# An antibody Fv against ribosomal protein bS16

The site on small ribosomal subunit protein bS16 from Acholeplasma laidlawii mixes basic and acidic side chains with aromatic rings and exposed backbone. A binder must accommodate opposite charges lying close together while covering the nonpolar surface around them.

Target sequence: MAVKLRLQRFGNHKRPFYRIVAADAKAPRDGKFLEIVGTYEPIKGAVAVDSEKVQAWMNNGAQPTDTVKSLFKKFNVLNK

Starting design: VH: EVTLKESGPALVKPTQTLTLTCTFSGFTLTRSYEVLGWIRQPPGKALEWLANIFGNDYKDYNPSLKNRLTISKDTSKNQVVLTMTNMDPVDTATYYCARVHLRVLRVWGQGTMVTVSS VL: DIQMTQSPSSLSASVGDRVTITCLASEDIRGLLAWYQQKPGKAPKLLIYAAFRLQSGVPSRFSGSGSGTDYTLTISSLQPEDFATYYCQQYNYDPWTFGGGTKVEIK

Binder residues carry HC (heavy chain) or LC (light chain) and are numbered sequentially along each chain; residues without a chain label are the target's. Every structure and outcome here is a computed view of the interface, with nothing measured at the bench.

## The heavy chain around target E41 and K44

Versus the starting design, the HC R103->Y variant is probably a far weaker binder. The arginine rests against target F17 and forms a salt bridge with E41. With tyrosine, the complex cannot be placed reliably, which suggests that the charge pair helps anchor it.

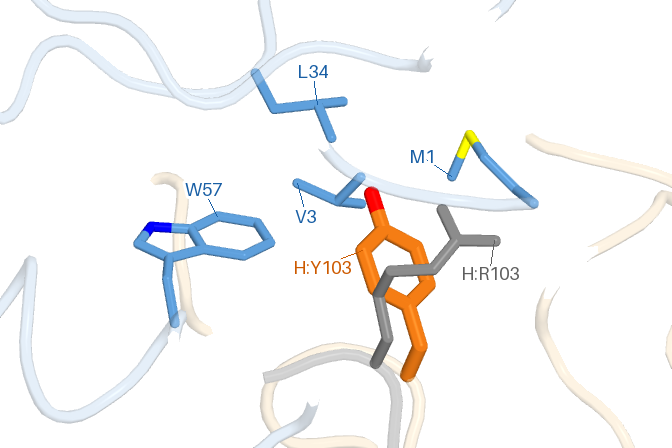
HC R103->Y with the old binder overlaid on the new pose, showing the old side chain in gray, the new in orange, and target M1, V3, L34 and W57 in blue. The close-ups each come from a single predicted structure, whose polar contacts are dashed; the text follows the consensus of the predictions, so the two can differ.

The predicted binding verdict on HC N56->R is a worsening. Asparagine hydrogen-bonds to the backbone of target K44 and G45, whereas arginine finds no lasting partner. A short amide probably fits this backbone better.

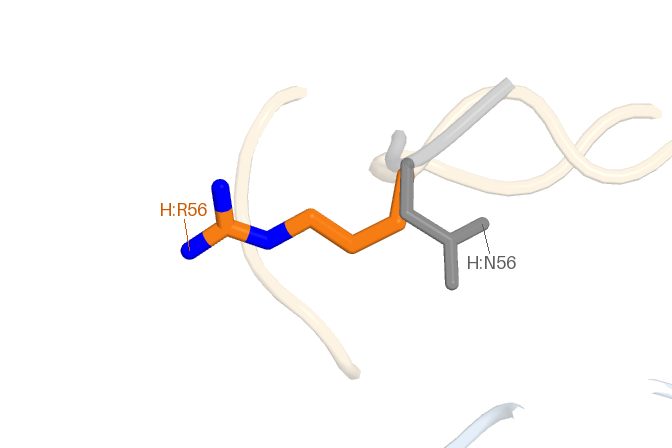
HC N56->R with the old binder overlaid on the new pose and no target residue near enough to draw.

## Paired changes across both chains

Relative to the working design, HC R31->T / LC D94->E seems to disfavor complex formation in the model. HC 31 loses a glancing contact with target F75 and N76. LC 94 keeps its salt bridge to K44 but loses the one to R15 and approaches the like-charged E41. Repulsion may contribute, though neither substitution is isolated.

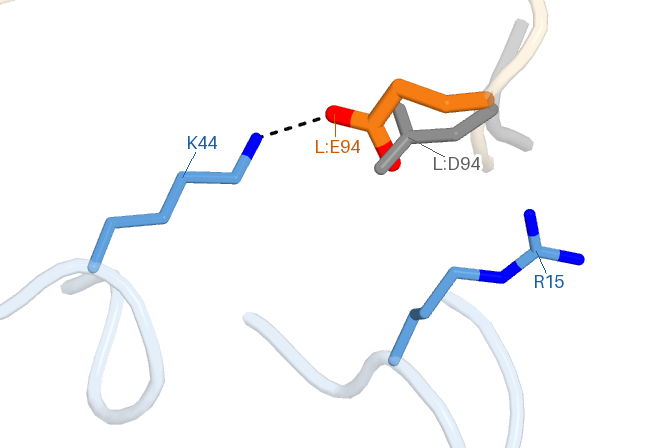
LC D94->E with target R15 and K44.

Once HC Y33->S / LC R53->T is in the sequence, affinity is predicted to be far higher, and this becomes the working design. HC 33 keeps target A48 but releases V47, while HC S32 moves its hydrogen bond from the backbone of G45 to that of V47. LC 53 loses its bond to the L34 backbone. Less bulk may let the loops settle, but these contacts hardly explain so large a gain.

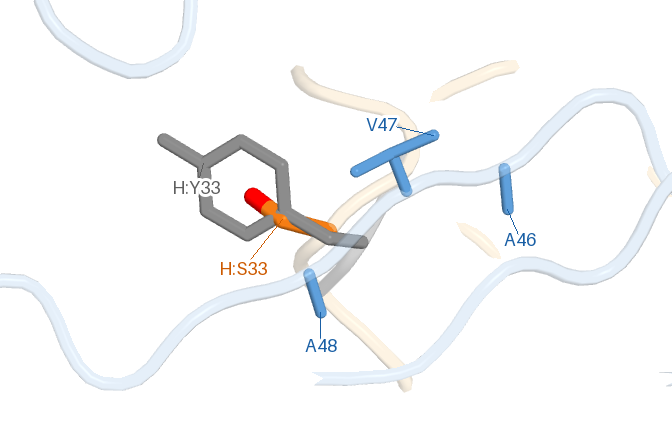
HC Y33->S with target A46, V47 and A48.

What HC D60->M / HC R103->Y / LC R30->G / LC N92->F produces is much weaker predicted binding. The original residues supply salt bridges to target R15, K44 and E41 and hydrogen bonds to the R9 and G11 backbone. No dependable pose emerges without them. HC R103->Y does this alone, so the other substitutions cannot be judged.

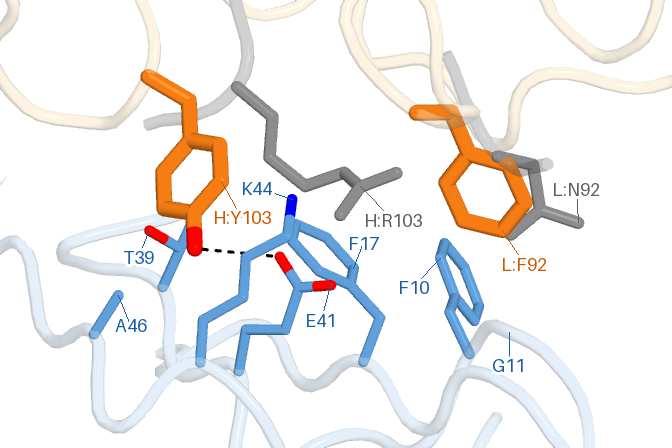
HC R103->Y / LC N92->F with target F10, G11, F17, E41 and K44.

## Contacts with target A46 and F10

Next is HC S32->T, and modelled binding is essentially unaffected. Threonine keeps the contact with target A46 and the bond to the V47 backbone, and also touches G45. Either small hydroxyl residue appears to serve; serine stays.

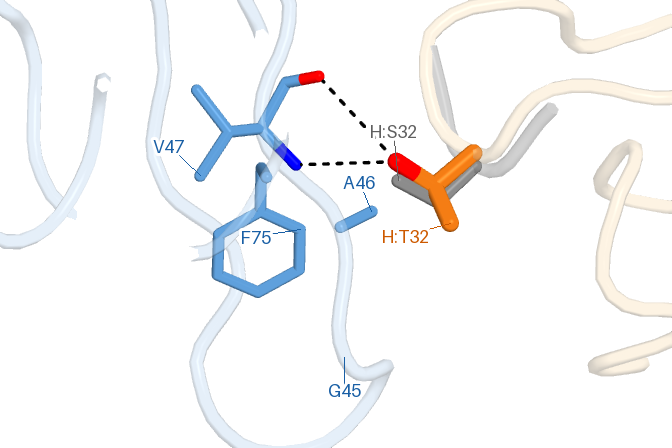
HC S32->T with target G45, A46, V47 and F75.

Versus the working design, the HC F54->L variant is predicted to bind about equally well. Leucine still lies against target K44 but loses A46, suggesting that the ring is dispensable here. The substitution is not kept.

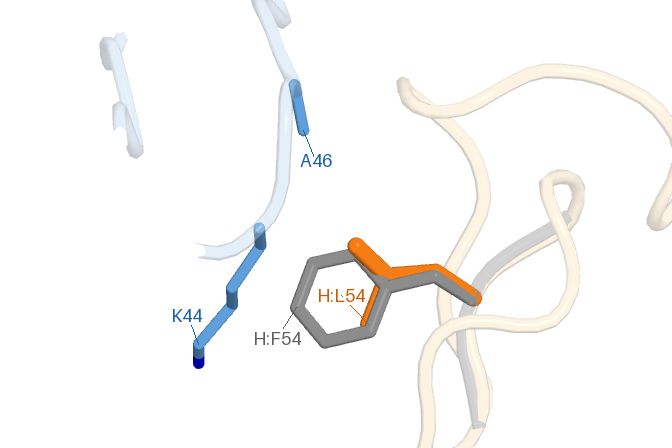
HC F54->L with target K44 and A46.

For LC R30->M, the computed binding verdict is steady. Methionine preserves the contact with target F10 and gives up the hydrogen bond to the R9 backbone, which apparently adds little. Arginine stays.

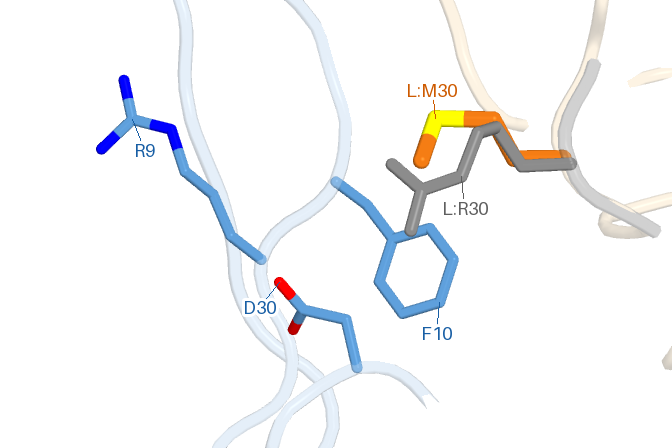
LC R30->M with target R9, F10 and D30.

## Target F10 to R19 and the K44 region

Relative to the working design, HC F54->D / LC L32->S / LC Y93->N / LC D94->E is predicted to disfavor complex formation. HC D54 gains a salt bridge to target K44 as LC 94 loses its own. LC S32 only grazes F10 and F17, LC N93 leaves G11, and HC N56 loses its backbone bonds. The new charge pair apparently cannot offset these losses.

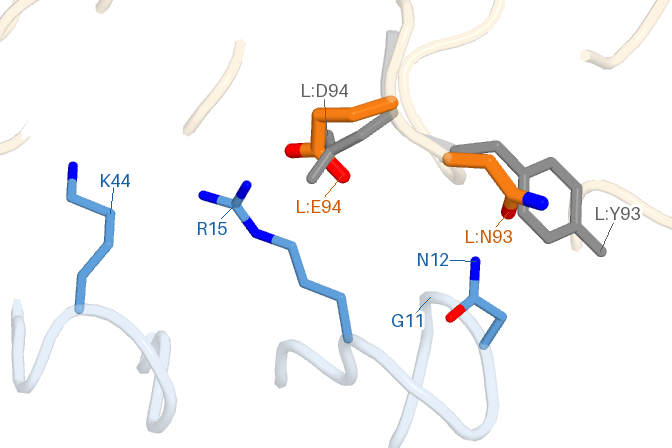
LC D94->E / LC Y93->N with target G11, N12, R15 and K44.

With LC L32->S / LC Y93->D in the sequence, expected affinity is about unchanged. Serine trades packing against target F10 and F17 for a hydrogen bond to R19, and aspartate leaves G11 but hydrogen-bonds to N12. Polar gains may balance lost packing. Neither substitution is kept.

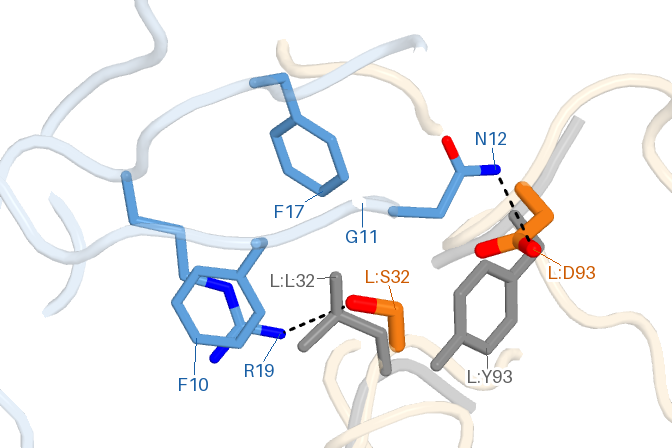
LC L32->S / LC Y93->D with target F10, G11, N12, F17 and R19.

HC H101->S / LC L32->S produces essentially unaltered binding in the prediction. The histidine only brushes target V49 and D50, so its removal probably costs little. LC S32 again exchanges the aromatic contacts for a bond to R19. The working design stands.

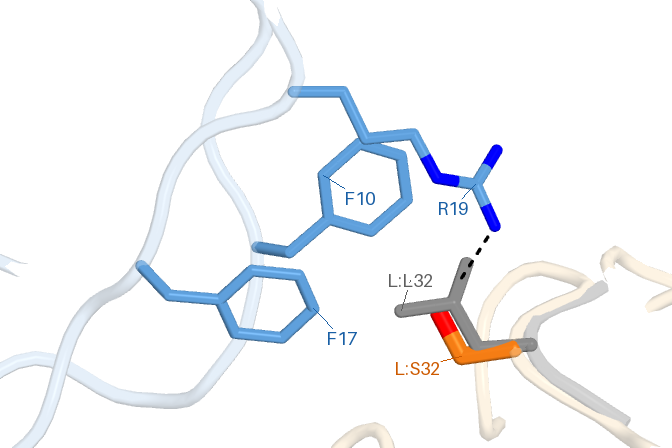
LC L32->S with target F10, F17 and R19.

Here HC F54->H / LC F52->Y / LC Y93->D / LC D94->E is examined, and predicted binding is greatly diminished. HC H54 keeps target K44 but loses A46, LC Y52 skims F33, and LC D93 retains only faint contacts. LC E94 holds its salt bridges but nears E41. Bonds from HC N56 to G45 and LC N92 to G11 also disappear. No single loss clearly accounts for the size of the drop.

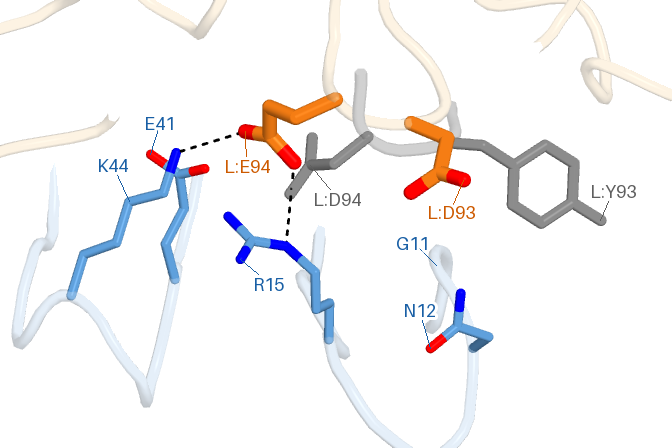
LC D94->E / LC Y93->D with target G11, N12, R15, E41 and K44.

Versus the working design, HC F54->Y / LC T53->I / LC Y93->D / LC D94->E is predicted to be a slightly stronger binder, and all its substitutions carry forward. HC Y54 retains target K44 and A46 and adds hydrogen bonds to E41 and K44. LC I53 reaches I36, where threonine has no stable contact. The substitutions at LC 93 and 94 are shared with the previous variant, so the difference probably lies among HC 54, LC 52 and LC 53.

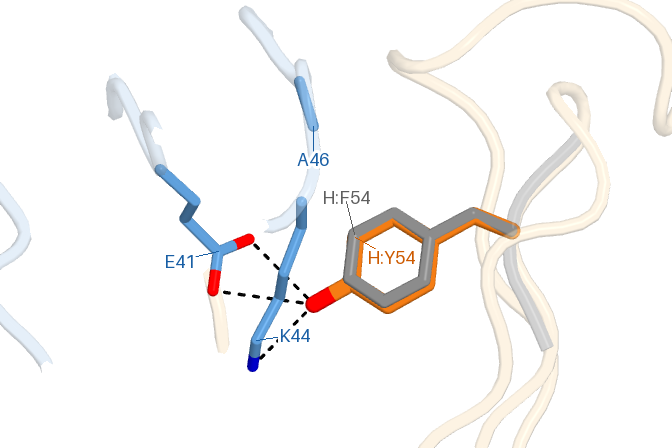
HC F54->Y with target E41, K44 and A46.

## The aromatic patch at target F10 and F17

The predicted verdict on HC R103->W / LC L32->K is sharply worsened binding. Tryptophan cannot form the salt bridge to target E41, and lysine puts a positive charge where leucine meets F10, F17 and R19. Either could be costly, but the pose is too uncertain to interpret.

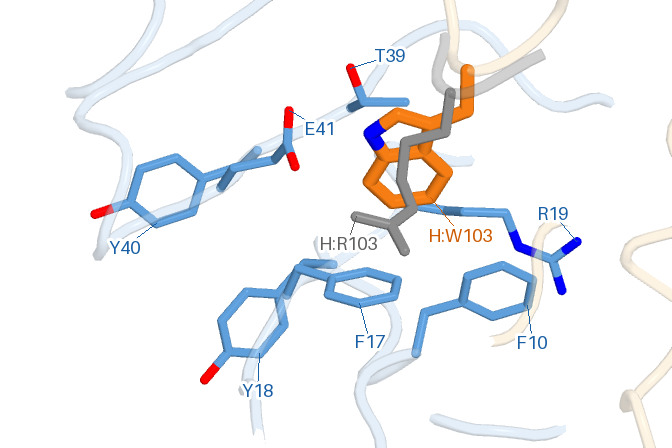
HC R103->W with target F10, F17, R19, T39 and E41.

Relative to the working design, LC L32->S alone seems to slightly favor the modelled complex, and it is kept. Serine largely withdraws from target F10, F17 and R19. Meanwhile the LC G31 backbone bonds to R19, LC N92 regains the G11 backbone, and LC I53 adds F33. A smaller residue may let its neighbors approach, although earlier combinations containing it show no gain.

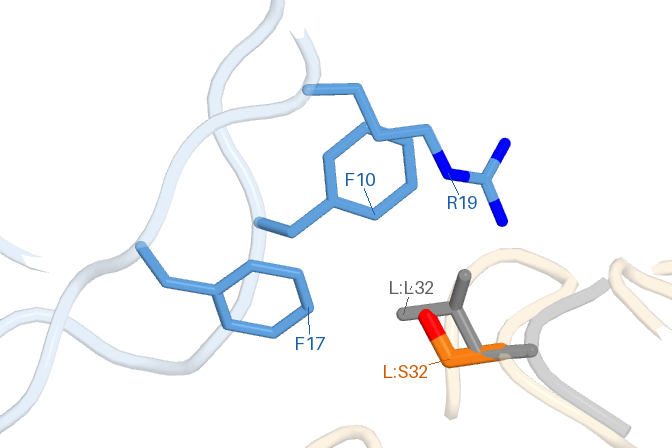
LC L32->S with target F10, F17 and R19.

## The flanks of the site

Once HC R31->T is in the sequence, computed affinity is about the same. Threonine loses the bond to the target N76 backbone and the contact with K80, so both appear dispensable. Arginine stays.

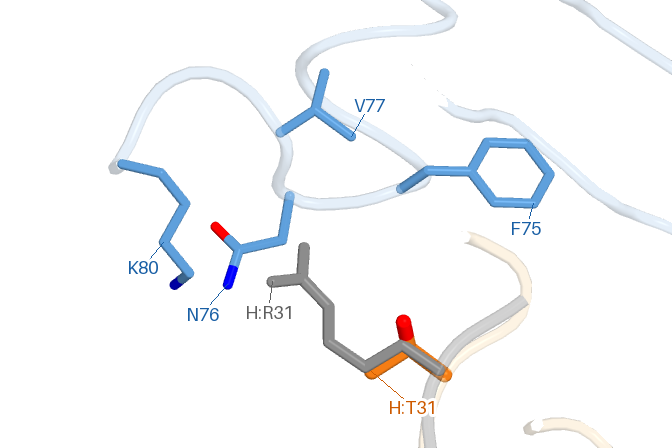
HC R31->T with target F75, N76, V77 and K80.

What HC Y58->W / LC I53->V / LC N92->Q / LC E94->Y produces is weaker predicted binding. HC W58 and LC Q92 preserve their predecessors' contacts, but LC V53 loses target I36, and LC Y94 replaces the K44 salt bridge with a hydrogen bond while leaning on R15. These changes, along with lost heavy-chain bonds to the target backbone, may share responsibility.

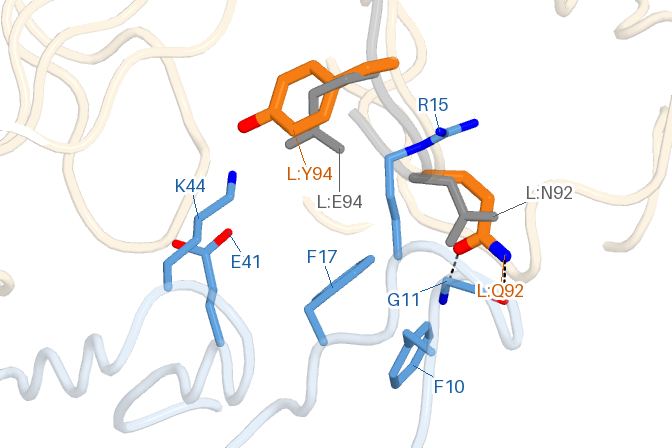
LC E94->Y / LC N92->Q with target G11, R15, E41 and K44.

## The whole interface

The best design overall carries HC Y33->S / HC F54->Y / LC L32->S / LC R53->I / LC Y93->D / LC D94->E. It is predicted to bind far better than the start, with a confidently modelled interface.

Final design: VH: EVTLKESGPALVKPTQTLTLTCTFSGFTLTRSSEVLGWIRQPPGKALEWLANIYGNDYKDYNPSLKNRLTISKDTSKNQVVLTMTNMDPVDTATYYCARVHLRVLRVWGQGTMVTVSS VL: DIQMTQSPSSLSASVGDRVTITCLASEDIRGSLAWYQQKPGKAPKLLIYAAFILQSGVPSRFSGSGSGTDYTLTISSLQPEDFATYYCQQYNDEPWTFGGGTKVEIK

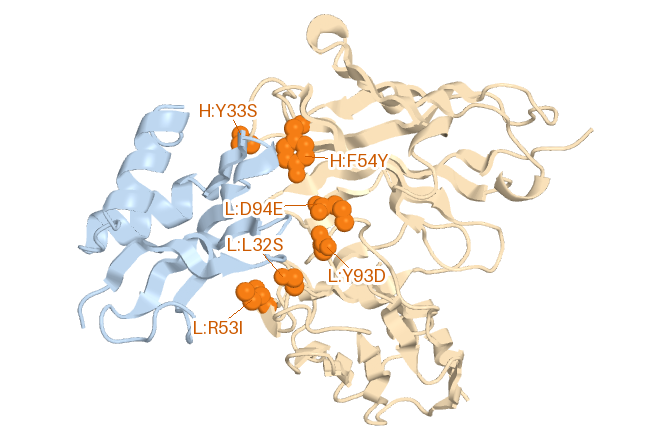
The final complex, with the target in pale blue, the binder in pale orange, and side chains that differ from the start as orange spheres.

The predictions favor arginine at HC 103, pairing with target E41 beside F17, and asparagine at HC 56 for the K44 and G45 backbone. HC L102, never varied, covers the strand surface. Tyrosine at HC 54 links E41 and K44, and acidic residues at HC 60, LC 93 and LC 94 face K44 and R15, though glutamate shows no clear advantage over aspartate at LC 94.

Small hydroxyl side chains suit HC 32, HC 33 and LC 32, and isoleucine at LC 53 suits target F33 and I36. Support for HC S33, HC Y54, LC I53 and the acidic set comes only from combined substitutions. The predictions argue against aromatic replacements at HC 103, arginine at HC 56, and combinations that pull HC N56 away from the target backbone.